# Fitting a minibinder to 14 kDa phosphohistidine phosphatase

This site on the metazoan 14 kDa phosphohistidine phosphatase posed a problem of mixed chemistry. Aromatic and aliphatic loop residues lay beside acidic side chains, a lysine and a histidine. A binder had to cover the nonpolar surfaces while offering partners to any polar groups it took out of water.

Target sequence: MAAAEGLSRIPDVDIDPDGVFKYVLIRVRPAEGAGPGKDIVRGYSWAEYHADIYDKIAAEIEKQGYNCECLGGGRISHKSKEKKIHVYGYSVGFGRAKHSVSTEKLKSSYPDYKVTWADEGY

Starting minibinder, 92 residues: EPDVEEVVRVLLSAARPIDAARVLAAIARARSPLSALRYFIEAMSEAGVPMSLRGRELSVRHRGRTYRFPIGLDPDYLRRFFSELRARLRRQ

In silico complex, binder last:
Amino acid sequence: MAAAEGLSRIPDVDIDPDGVFKYVLIRVRPAEGAGPGKDIVRGYSWAEYHADIYDKIAAEIEKQGYNCECLGGGRISHKSKEKKIHVYGYSVGFGRAKHSVSTEKLKSSYPDYKVTWADEGY
Amino acid sequence: EPDVEEVVRVLLSAARPIDAARVLAAIARARSPLSALRYFIEAMSEAGVPMSLRGRELSVRHRGRTYRFPIGLDPDYLRRFFSELRARLRRQ
């Protein structure tokens, strides 16, 4: 389960269905071997701090035999009725995620949505 | 590496007043010294004392002034840093 083949079982995107919430971009690599890693998007309204998301998700993924690195964070505005997602802002603790990477992941998971991003915003 | 007691003393003096209860609660969530630093920076910033980290330089903006501190990032340094920080905040 720690092999590169098992990496596909970790969802590329998991975000709350609606709201404005913090998110992090996480790089996941097999703990052993030279297999390629991938970047995943995680965002949840329950999180008071970006570290809440990263620490929880990283601990869960690392138990499966992977190594994690937080590549930064921001916020997501998810408006399911309008089929719109907007990715913006930054984490003061982890830095700004490369939102263009996060947006491509979100477009793949929500192909009928309008997904936009900006470095600015609160 | 920078002296832990001096850095913590100057940082807390520069950032006063501090919401000690909020900061202590945030740091208590951490499972590692580096995680504690992430919680500290975010909690201080949300409490109205903007902080950031670039490389090994911690910046604090408070009352129109900017203070810059060199800080160690290895686990042993950070454990001592947060031990000292917690001790001083609990005395408030």

All structures and changes in binding described here were computed, not measured. Each round mutated the best design so far, called the parent, and was judged against it.

## Helix 3 and the target surface beneath it

Round 1 changed S to H at binder position 35, in helix 3, where serine hydrogen-bonded to target D55. The predicted interaction lost a great deal of strength against the parent. The variant could not be placed reliably on the target; perhaps the ring was too bulky to stand in for a hydroxyl.

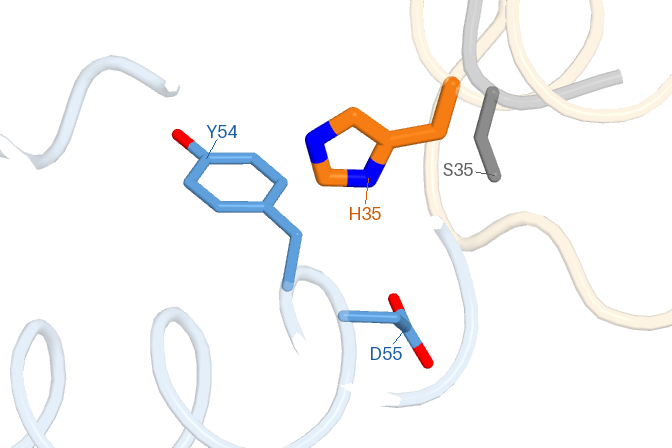
S to H at position 35, with the old side chain in gray, the new one in orange, and target Y54 and D55 in blue. These views use one predicted model apiece and draw its polar contacts as dashes; a bond that most other predictions lack is treated as absent in the text.

Round 2 changed A to M at position 43, where the binder's methyl group rested on target Y49. The mutation was worth a look because it severely impaired predicted binding. No dependable binding geometry emerged, suggesting that hydrophobicity alone did not make a side chain suitable beside this tyrosine.

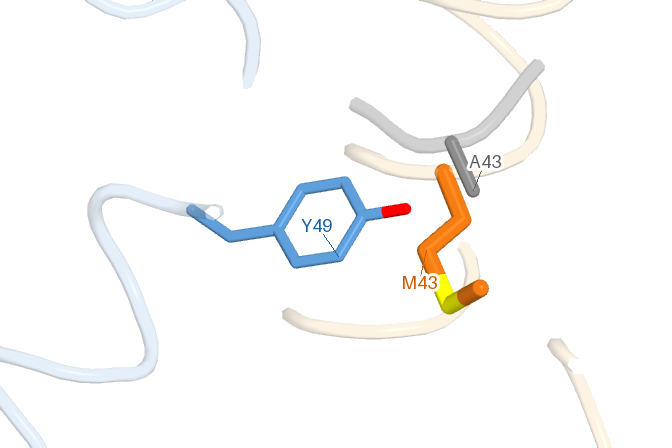
A to M at position 43, beside target Y49.

Round 3 changed E to H at position 42. This glutamate formed a salt bridge with target K22, lay against Y49, H50 and V92, and hydrogen-bonded to the backbone and side chain of H50. Given histidine, the binder was expected to bind far worse. Its placement became uncertain, plausibly because histidine could not reproduce the carboxylate's hydrogen bonding.

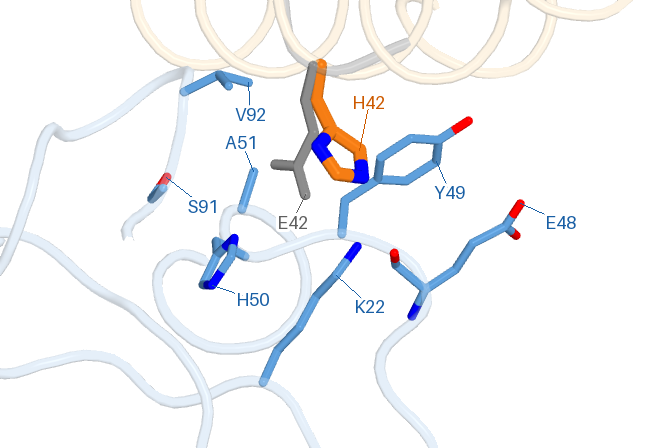
E to H at position 42, overlaid on the parent's pose near target K22, Y49, H50 and V92.

Round 4 combined R to K at position 38, Y to N at 39, I to V at 41 and A to R at 43. Binder R38 had contacted target G93 and F94, while Y39 lay against target Y49, A51 and D52. Binder I41 and A43 met target V92 and Y49, respectively. The modelled variant engaged the target far less strongly than the parent did. It had no trustworthy pose, and no single mutation could be blamed.

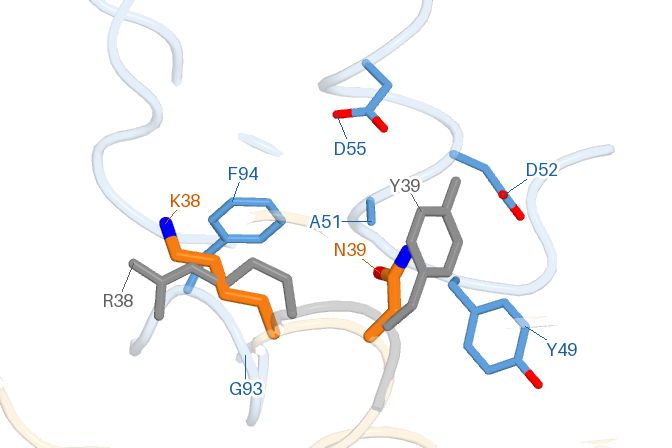
Y to N at position 39 and R to K at 38, overlaid on the parent's pose near target Y49, D52, G93 and F94.

Round 5 changed R to F at position 31, S to R at 35, E to D at 42 and S to A at 45. Binder R31, in a loop, had grazed target D55 and A59. Binder S35 and E42 supplied the polar bonds described above, and S45 touched target V92. The computed interaction was far weaker than the parent's. The complex was poorly defined, possibly because the bonds to target D55 and H50 were disturbed together.

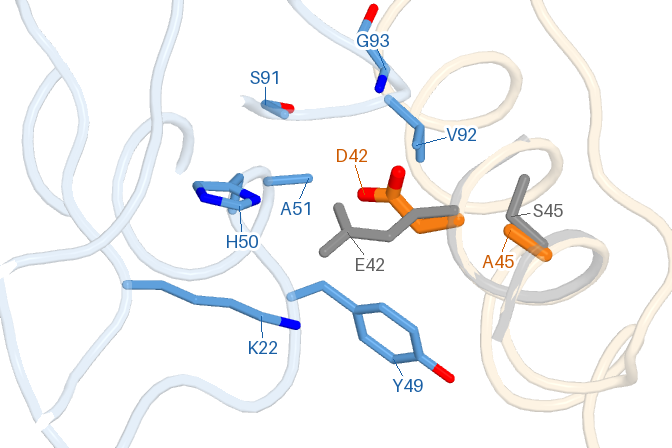
E to D at position 42 and S to A at 45, overlaid on the parent's pose near target K22, H50 and V92.

## Around target Y49

Round 6 changed E to D at position 46 in helix 3, where glutamate paired with target K22 and leaned on Y49. The mutation merited attention because it improved predicted binding, and it was carried forward. The shorter aspartate only brushed target Y49 and Y122 and made no salt bridge. These contacts did not explain the gain, but they suggested that the original ion pair had been dispensable.

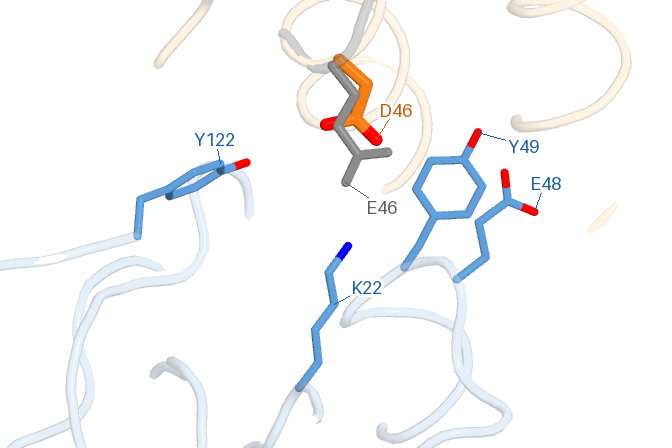
E to D at position 46, with target K22, E48, Y49 and Y122.

Round 7 changed A to R at position 43, replacing the methyl group against target Y49. With this mutation, the binder was predicted to bind worse than the parent. Arginine still lay against Y49, so keeping the contact was not enough. Together with the methionine result, this implied a preference for a small side chain.

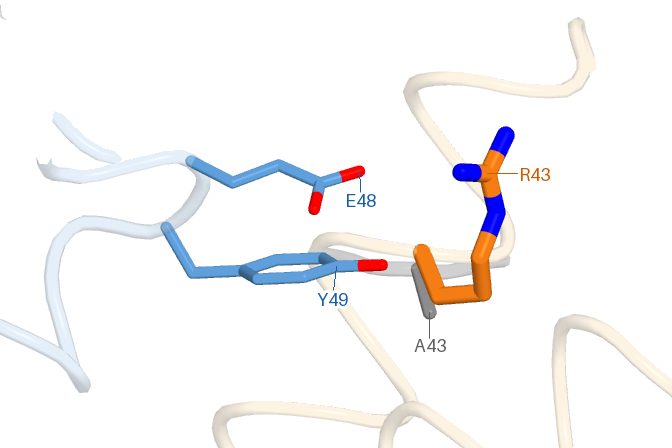
A to R at position 43, with target E48 and Y49.

Round 8 changed A to E at position 26, R to K at 38, E to R at 42 and M to F at 51. Binder A26, in helix 2, had touched target Y49, and M51, in strand 1, skimmed target V92. Binder R38 met target G93 and F94, while E42 bonded to target K22 and H50. In the prediction, this variant engaged the target much less strongly than the parent. No reliable arrangement was found. Reversing a charge beside target K22 was one possible cause among several.

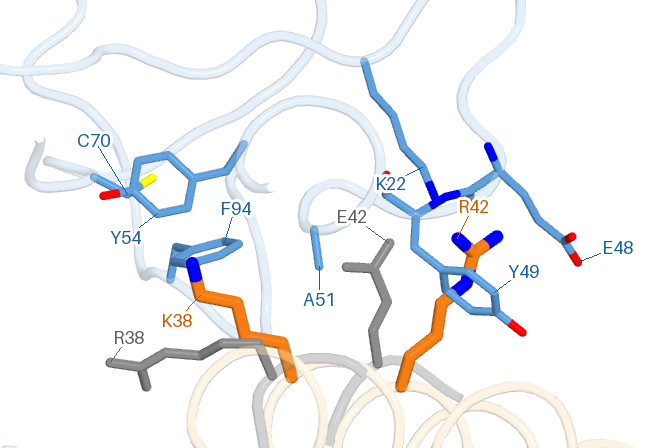
E to R at position 42 and R to K at 38, overlaid on the parent's pose near target K22, Y49 and F94.

## The target's V92 loop and acidic helix

Round 9 changed I to H at position 41, where helix 3 sat against target V92 and G93. The predicted interaction lost much of the parent's strength. The new contacts could not be established, but a polar ring was probably a poor match for this small nonpolar patch.

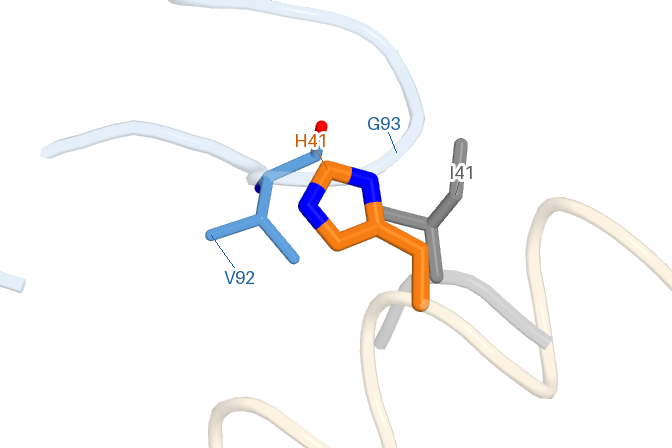
I to H at position 41, with target V92 and G93.

Round 10 changed A to L at position 30, R to K at 31, R to N at 38 and E to D at 42. The first two residues had lightly touched target D55, while the others held their contacts around target G93 and H50, respectively. The combination was notable for sharply impairing predicted binding. It left the binder without a settled position. Aspartate may have fallen short of glutamate's partners, although its effect was not isolated.

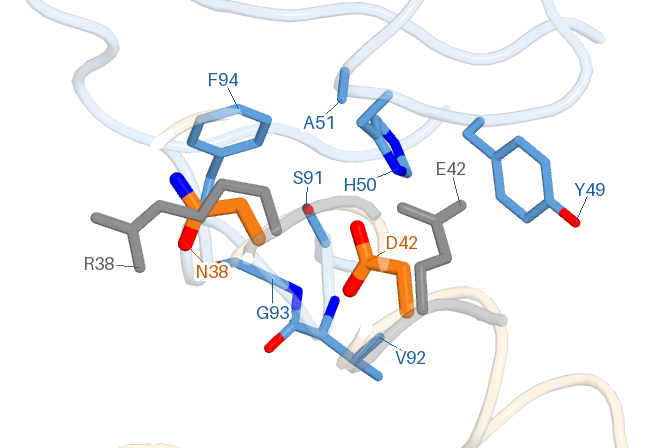
E to D at position 42 and R to N at 38, overlaid on the parent's pose near target H50, V92, G93 and F94.

Round 11 changed R to M at position 31, the binder loop residue that just reached target D55. Given methionine, the binder was expected to bind far worse. No convincing pose resulted, and so faint an original contact did not account for the loss. Arginine might have provided longer-range attraction to the acidic surface.

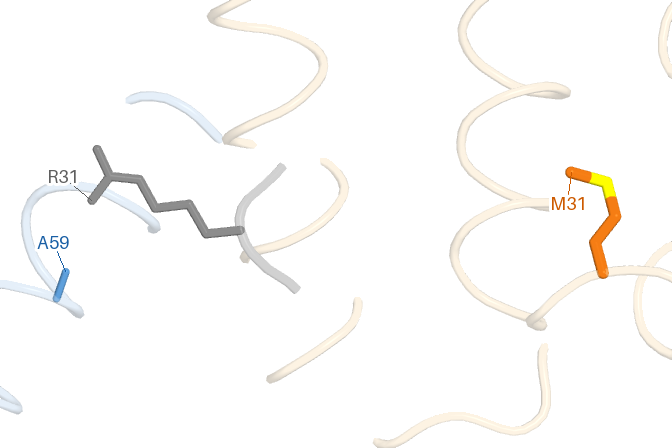
R to M at position 31, overlaid on the parent's pose near target A59.

Round 12 changed Y to K at position 39, E to M at 42, A to Y at 43 and S to I at 52. Binder Y39 had hydrogen-bonded to target A51 and D52, and E42 to target H50. Binder A43 touched target Y49, while S52 had no lasting contact. The computed variant engaged the target far more weakly than the parent. Its placement was unresolved, perhaps reflecting lost hydrogen bonds together with added bulk.

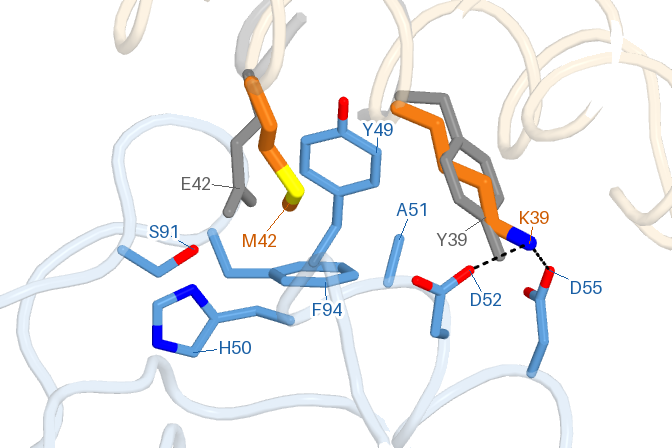
E to M at position 42 and Y to K at 39, with target Y49, H50, A51 and D52.

Round 13 changed Y to R at position 39. The tyrosine had lain across target Y49, A51 and D52, hydrogen-bonding to the A51 and D52 backbone and the D52 side chain. The predicted interaction weakened greatly against the parent. Arginine kept the contacts with target A51 and formed salt bridges with D52 and D55, but no longer touched Y49. Complementary charge apparently could not replace the fit of the aromatic ring and its hydroxyl.

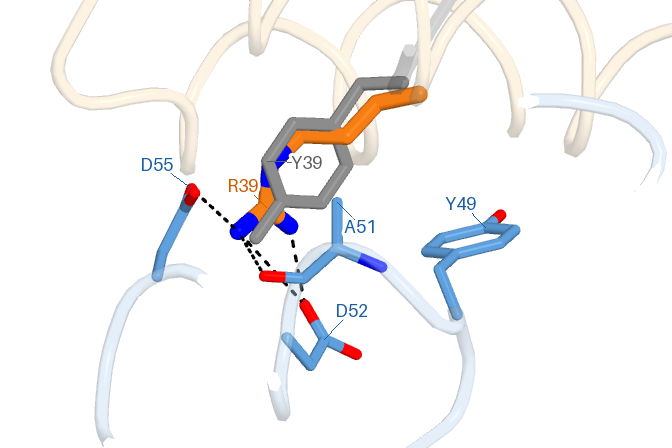
Y to R at position 39, with target Y49, A51, D52 and D55.

## Helix 3 and strand 1 of the binder

Round 14 changed I to V at position 41, against target V92 and G93. The mutation was of interest because it improved predicted binding, and it joined D46 in the parent. Valine kept both contacts, and binder L53 in strand 1 gained a backbone-to-backbone hydrogen bond with target V92. Trimming a carbon while staying nonpolar may have let the strand approach. The same mutation had appeared in round 4, showing how a combination could conceal a useful change.

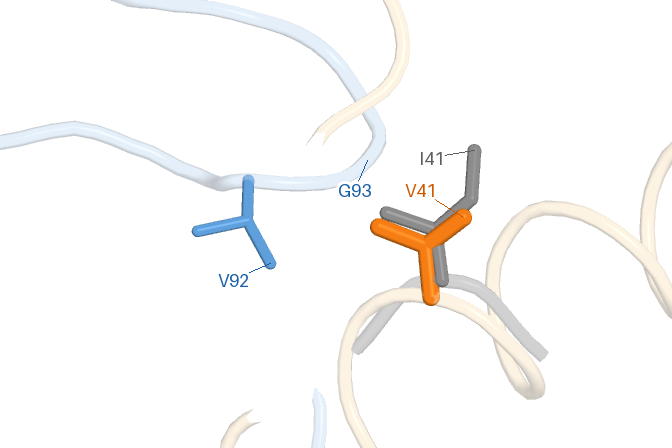
I to V at position 41, with target V92 and G93.

Round 15 changed S to A at position 13, S to E at 52, G to S at 72 and F to M at 82. Binder S52 by now rested on target V92; the others, in helix 1, a loop and helix 4, had no persistent target contact. With these mutations, the binder was expected to bind better, and all were kept. Binder E52 still touched target V92, while E42 gained a hydrogen bond to the target A51 backbone and lost its salt bridge with K22. The binder may have settled differently, but no individual mutation could be credited.

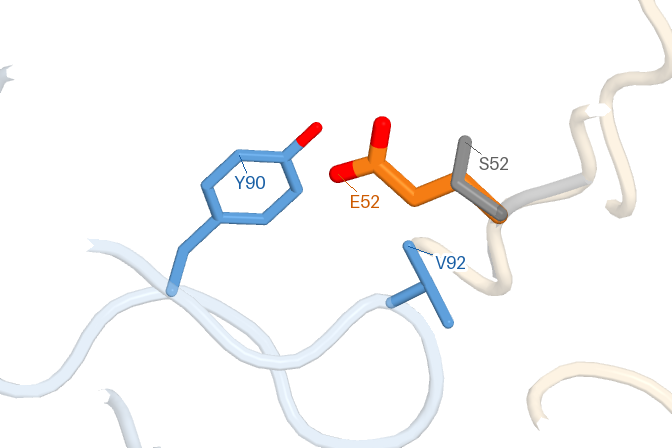
S to E at position 52, with target Y90 and V92.

Round 16 changed Y to L at position 39, where tyrosine covered target Y49, A51 and D52 and hydrogen-bonded to D52. The modelled variant engaged the target less strongly than the parent did. Leucine retained contact with target Y49 and A51 but lost D52. Elsewhere, binder R31 met target D55 and binder D46 hydrogen-bonded to target Y49, while binder A26 lost touch with that ring. Nonpolar contact seemed to supply only part of what tyrosine offered.

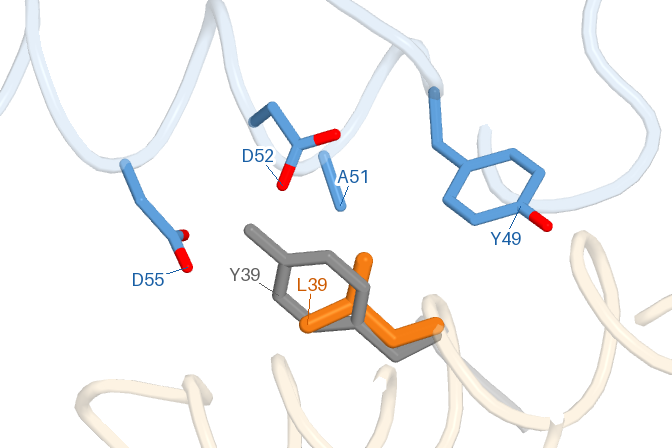
Y to L at position 39, with target Y49, A51, D52 and D55.

Round 17 changed R to F at position 38, where arginine lay along target G93 and F94. The predicted interaction lost strength against the parent. Phenylalanine kept both contacts, while binder E42 regained its salt bridge to target K22 and lost its bond to the A51 backbone. That shift, or the removal of positive charge near an acidic site, may have caused the decline.

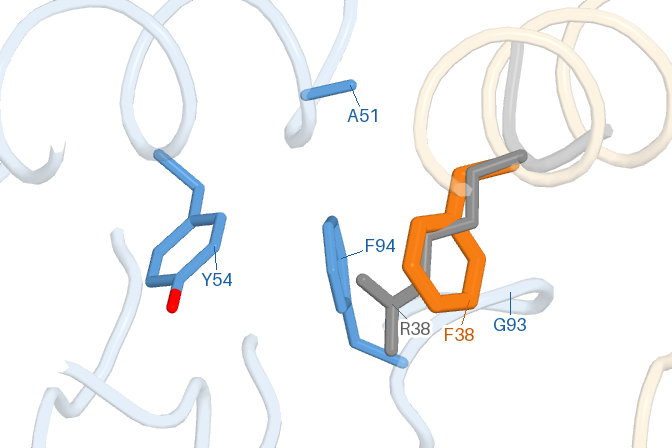
R to F at position 38, with target A51, Y54, G93 and F94.

## The whole interface

The best design came from round 15 and was predicted to bind far better than the start, with a confidently modelled interface. It carried S to A at position 13, I to V at 41, E to D at 46, S to E at 52, G to S at 72 and F to M at 82.

Final sequence: EPDVEEVVRVLLAAARPIDAARVLAAIARARSPLSALRYFVEAMSDAGVPMELRGRELSVRHRGRTYRFPISLDPDYLRRFMSELRARLRRQ

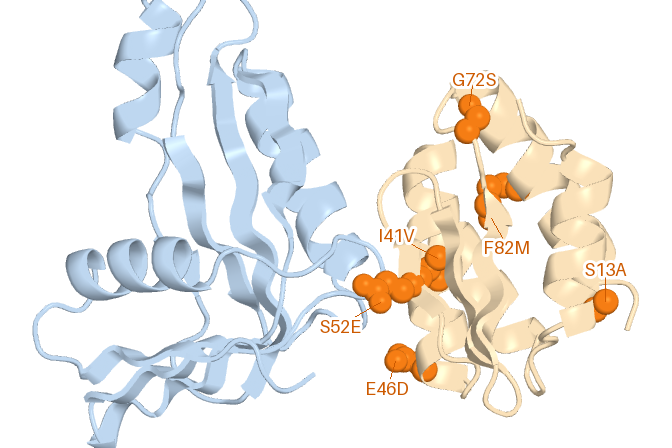
The final complex, with the target in pale blue, the binder in pale orange and side chains that differ from the start as orange spheres.

The predictions favored an interface carried by binder helix 3. Tyrosine at 39 combined ring contact with hydrogen bonds to target D52, and glutamate at 42 reached target H50 and the adjoining backbone. Around them, the preferred residues were a small hydroxyl-bearing serine at 35, arginine at 38, a compact nonpolar valine at 41, alanine at 43 and the shorter acid at 46.

Outside that helix, arginine was favored over methionine at 31. Binder A26 and R29 lay against target Y49, R29 paired with target E48 and D52, and binder E52 and L53 met target V92, although none of these positions was tested alone.

The predictions argued against long side chains at 43, histidine at 35, 41 or 42, and trading the tyrosine at 39 for charge or hydrophobicity alone. Overall, they appeared to favor close fit and well-placed hydrogen bonds over additional salt bridges.